User: The target is UPF0235 protein DD706_18810 from Nitrospirota, possibly just one domain of it: MELARCVIERLEGIEIRIFIQPRASKTEMVGLHGEALKIRIASPPVDGQANAELCRYLARHVGVPQQCVQLISGFSSRQKRVFITGKTLAEIGAVLSKSPSLKNPEHPRGK

The starting design is a 66-residue helical minibinder: MSEEDEILDNLTPEEELIYAEYIRAGIRLSALYQKKNRSAATRRRIRRIRREMDRLFQELIRLKRQ

Where does it sit?

Advisor: It lies across target strands carrying R10, R17, I72, R81 and F83, with E12 in an adjoining loop. All structures and binding effects here are computed, not measured. Each variant is compared with the reference, the best design so far.

User: Binder E16 forms a salt bridge with target R10, and binder R24 with target E12. Does E16Y/R24E gain or lose predicted affinity?

Advisor: It loses predicted affinity and has no reliable pose. Tyrosine gives up the charge that complements target R10, and glutamate may repel target E12. Either could be responsible.

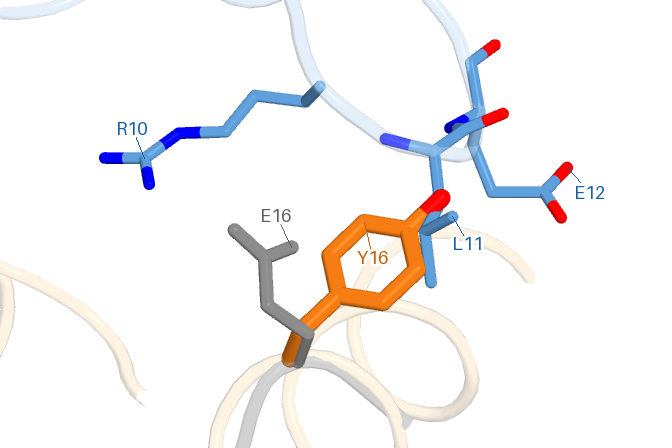
E16Y on the earlier pose near target R10, L11 and E12, with old side chains gray, new ones orange and target residues blue. These views use one predicted model apiece and draw its polar contacts as dashes; some don't hold up in repeat predictions, and the text doesn't count them.

User: Binder L11 grazes target R10, while binder Y19 rests on target R10 and F83 and hydrogen-bonds to target E15. True or false: L11E/Y19L would boost predicted affinity.

Advisor: False; predicted affinity falls, and the placement is uncertain. Leucine lacks tyrosine's flat ring and hydroxyl, which may matter, but L11E could share the blame.

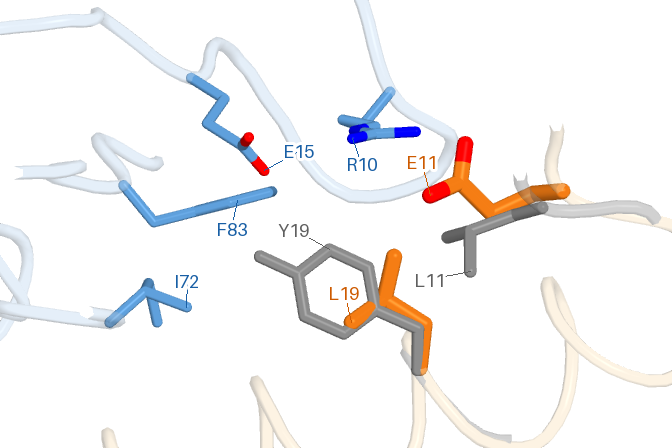
L11E/Y19L on the earlier pose, with target R10, E15, I72 and F83.

User: Binder E16 pairs with target R10, and binder A31 just reaches target Q67. Does E16M/A31I make a better or a worse binder?

Advisor: A worse one, as modelled, with no dependable pose. Methionine cannot form the salt bridge, though the bulkier isoleucine might also interfere.

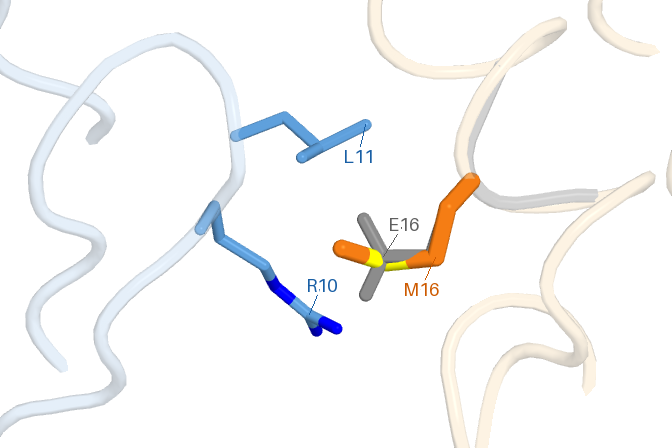
E16M on the earlier pose, beside target R10 and L11.

User: Suppose I order E16W alone, replacing that same partner of target R10. Should I expect better or worse binding?

Advisor: Worse; predicted binding drops and the pose is unresolved. This isolates position 16. Tryptophan can stack against arginine, but like tyrosine and methionine it lacks glutamate's charge and is more hydrophobic, which apparently suits this spot poorly.

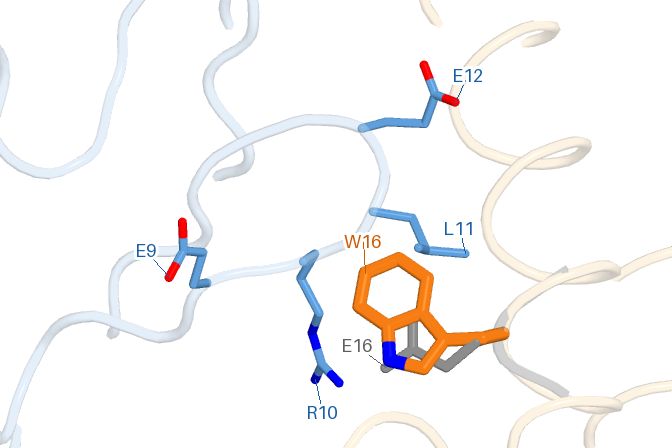
E16W on the earlier pose, near target E9, R10, L11 and E12.

User: Binder L11 skims target R10, and binder I23 nestles against target I72 and F83. Does L11F/I23S gain or lose affinity?

Advisor: It is predicted to lose affinity, and no clear pose emerges. Small, polar serine would probably leave that hydrophobic patch poorly covered, although its effect cannot be separated from that of L11F.

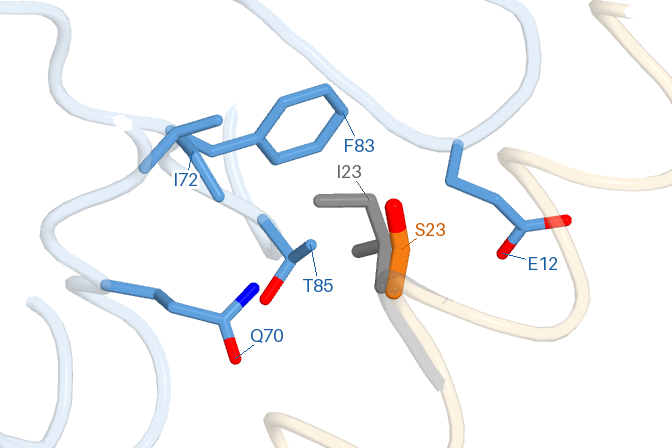
I23S on the earlier pose, with target E12, Q70, I72, F83 and T85.

User: Binder R24 pairs with target E12, and binder G26 lightly touches target Q70. True or false: R24E/G26E would raise affinity.

Advisor: False; computed affinity goes down, without a trustworthy pose. Charge reversal opposite target E12 is again a suspect, as is adding a charged side chain where glycine had none.

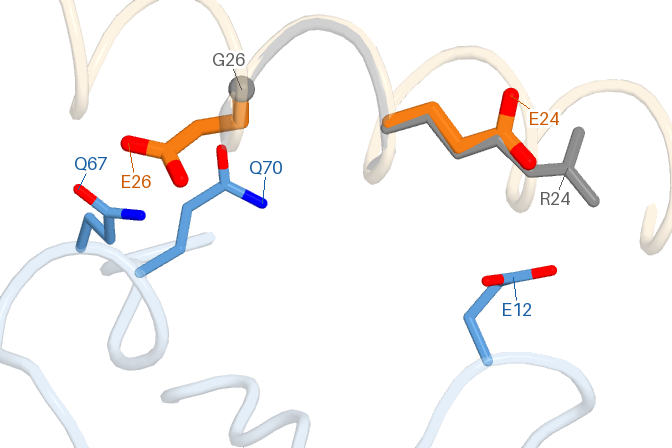
R24E/G26E on the earlier pose, with target E12, Q67 and Q70.

User: Does L11Y alone, at the binder loop residue that brushes target R10, make a better or a worse binder?

Advisor: A worse binder is predicted, and its position is uncertain. So slight a contact does not explain this. Leucine may support the binder's own loop, in which case the earlier L11 mutations could have contributed to their variants' losses.

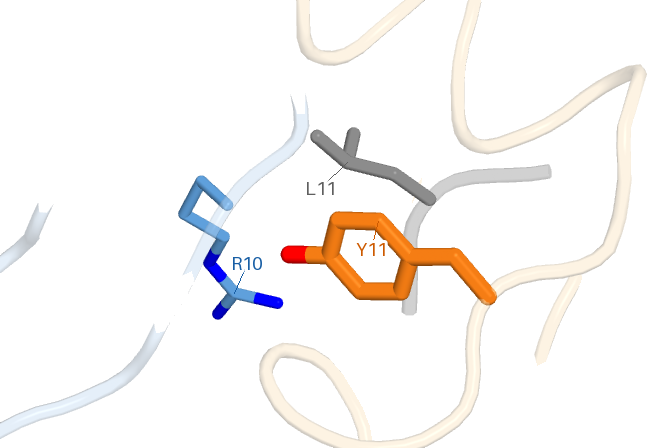
L11Y beside target R10.

User: I'm considering Q34E/T42D. Binder Q34 hardly meets target Q66, and binder T42 has no lasting target contact. Is binding better or worse?

Advisor: Neither; predicted binding is about the same. The pose shifts, binder E34 grazes target Q70, and binder D42 makes no persistent contact. Binder D9 also loses its salt bridge to target R81. These peripheral positions seem to tolerate acids.

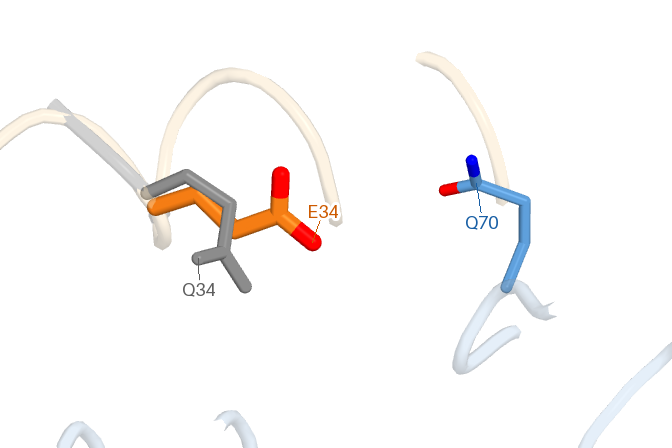
Q34E near target Q70, with the old binder laid onto the new pose.

User: Binder R24 bridges to target E12, and binder A31 sits just within reach of target Q67. Does R24Y/A31V gain or lose affinity?

Advisor: It loses predicted affinity and finds no convincing pose. Tyrosine removes the charge pair, while branched valine favors a helix less than alanine does. Neither position has been changed alone, so the cause stays open.

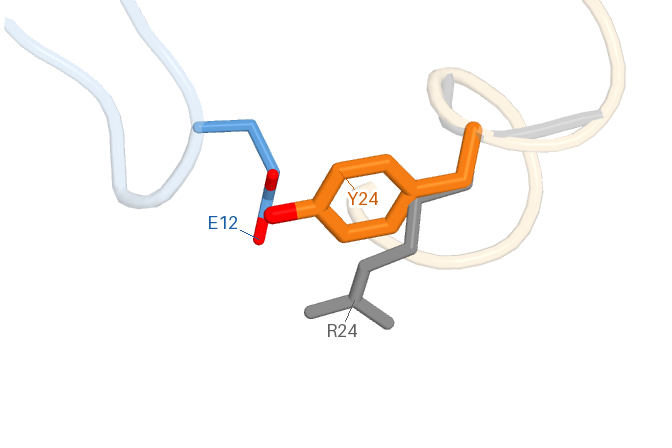
R24Y on the earlier pose, opposite target E12.

User: True or false: G26D, at the binder glycine that skims target Q70, would increase affinity.

Advisor: False; modelled affinity decreases, and the pose is doubtful. With G26E, this suggests that an acid fits poorly here, perhaps because the helix lies too close to the target to leave room for a solvated charge.

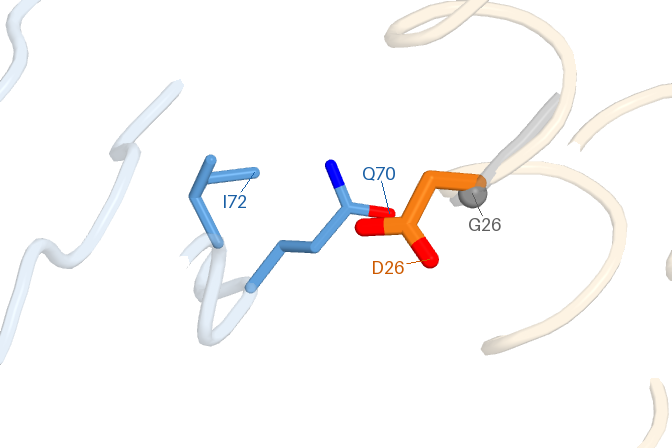
G26D on the earlier pose, near target Q70 and I72.

User: Binder L8 makes a backbone hydrogen bond to target R10 and leans on target R81. Does L8T make a better or a worse binder?

Advisor: A far better one by prediction, and it becomes the reference. Binder T8 keeps the backbone bond and adds hydrogen bonds to target R17 and R81. The pose shifts: binder E4 gains a salt bridge with target R81, and binder D5 packs and pairs with target R17, while binder D9 loses its bridge to target R81. Threonine's smaller size and hydroxyl probably suit these arginines, letting the acidic first helix settle against them.

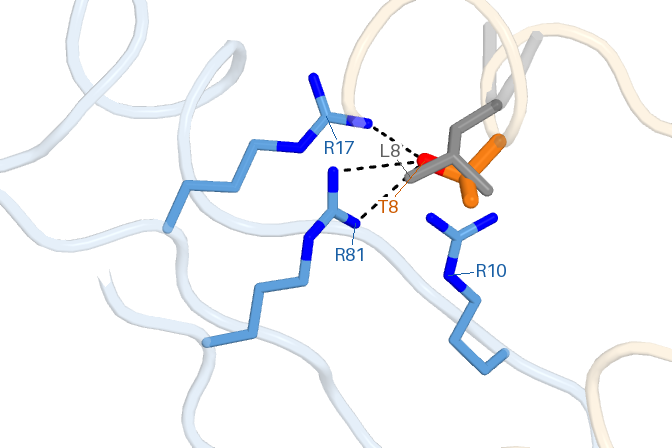
L8T with target R10, R17 and R81, the old binder laid onto the new pose.

User: In this reference, binder E16 rests on target L11, and binder I23 on target R10, I72 and F83. If I order E16W/I23M, should I expect better or worse binding?

Advisor: Far worse; predicted binding drops sharply, with no credible pose. E16W was unfavorable alone, but E16 now makes a different contact, so a lost salt bridge cannot be the explanation here. Tryptophan's bulk may intrude, or flexible methionine may fit the patch less snugly than isoleucine.

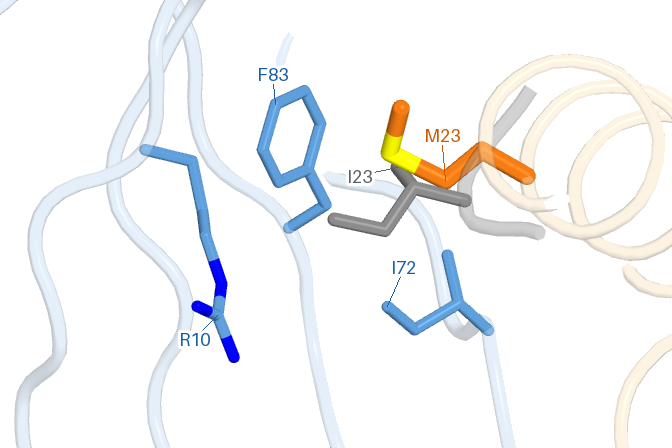
I23M with target R10, I72 and F83.

User: Binder L11 still only brushes target R10. Does L11I gain or lose affinity?

Advisor: It loses a great deal of predicted affinity, and the pose is undetermined. The contacts offer no explanation. Isoleucine branches closer to the backbone, so, given the other substitutions here, the loop may need leucine's particular shape.

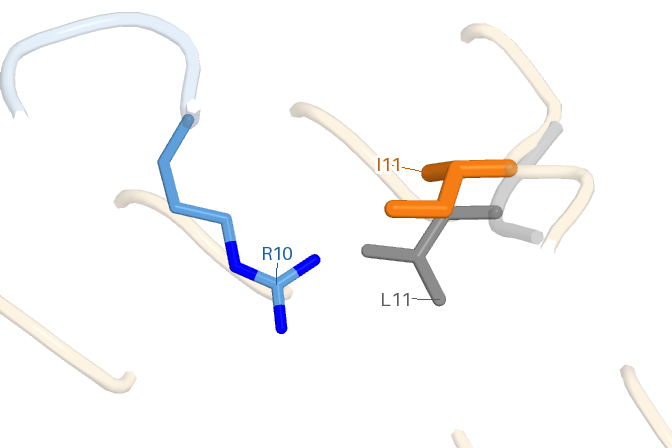
L11I on the earlier pose, beside target R10.

User: Binder T42 has no regular target partner, and binder M53 grazes target I72. True or false: T42D/M53H would boost affinity.

Advisor: True; predicted affinity rises, making L8T/T42D/M53H the reference. Binder H53 hydrogen-bonds to the backbone of target I72, while binder D42 forms no stable contact. Binder T8 now packs against target R81, and binder S30 trades a hydrogen bond with the target L71 backbone for one with target Q70. Histidine plausibly helps by satisfying an exposed strand backbone, though neither mutation is tested alone.

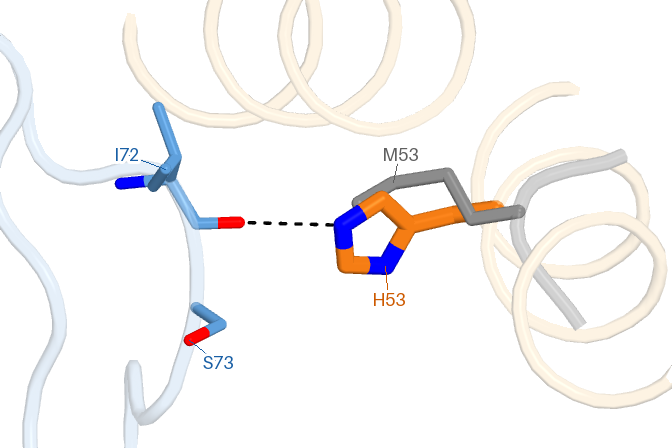
M53H beside target I72 and S73.

User: Binder H53 has that hydrogen bond to the target I72 backbone. Does H53Q make a better or a worse binder?

Advisor: Neither; it is predicted to be comparable, and the reference keeps histidine. Binder Q53 makes the same bond, suggesting that a polar group with enough reach matters more than the ring.

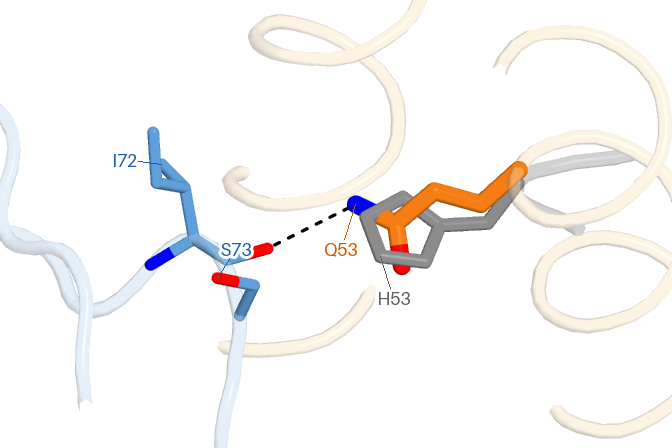
H53Q beside target I72 and S73.

User: Binder D9 forms a salt bridge with target R17, and binder I27 lies against target Q70 and F83. Would ordering D9W/I27D give better or worse binding?

Advisor: Much worse binding is expected, with no settled pose. Tryptophan removes a charge pair, and aspartate would put a charge against the ring of target F83. Either could account for the drop.

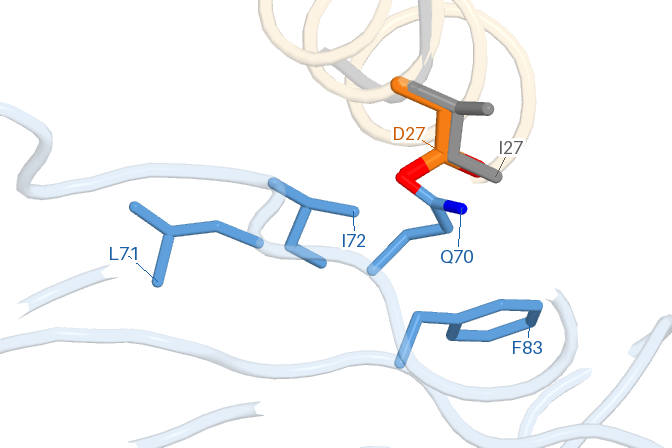
I27D on the earlier pose, with target Q70, L71, I72 and F83.

User: Which design comes out best overall?

Advisor: L8T/T42D/M53H, which has a confidently modelled interface and is predicted to bind far better than the start: MSEEDEITDNLTPEEELIYAEYIRAGIRLSALYQKKNRSAADRRRIRRIRREHDRLFQELIRLKRQ

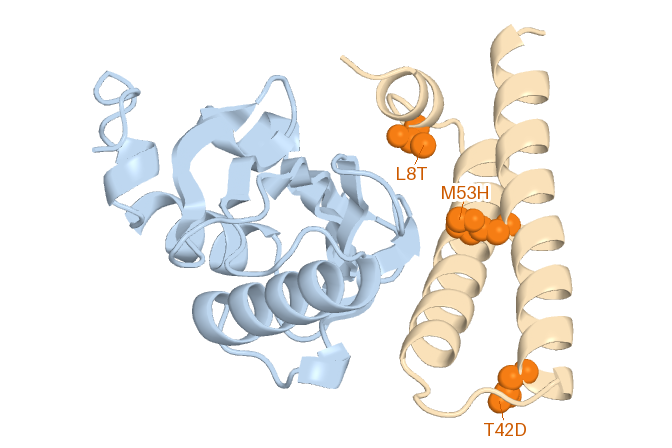
The final complex, with the target pale blue, the binder pale orange and side chains that differ from the start as orange spheres.

User: What does this target want from a binder?

Advisor: The predictions favor acidic and small polar residues facing its arginines. Binder E4, D5 and D9 supply salt bridges across target R17 and R81, and threonine at binder position 8, the clearest single improvement, hydrogen-bonds to target R10 and R81.

On the second helix, they favor keeping binder I23 and I27 over target F83, Y19 hydrogen-bonded to target E15 and R81, and R24 opposite target E12, although these positions were only changed in pairs with others. Binder L29, S30 and Y33 cover target F75 but are untested. At binder position 53, histidine or glutamine can hydrogen-bond to the target I72 backbone.

Within the binder, the predictions argue against acids at 26, large hydrophobic residues at 16 and, more tentatively, polar ones at 23 or 27. They also favor leaving L11 alone, however little of the target it touches.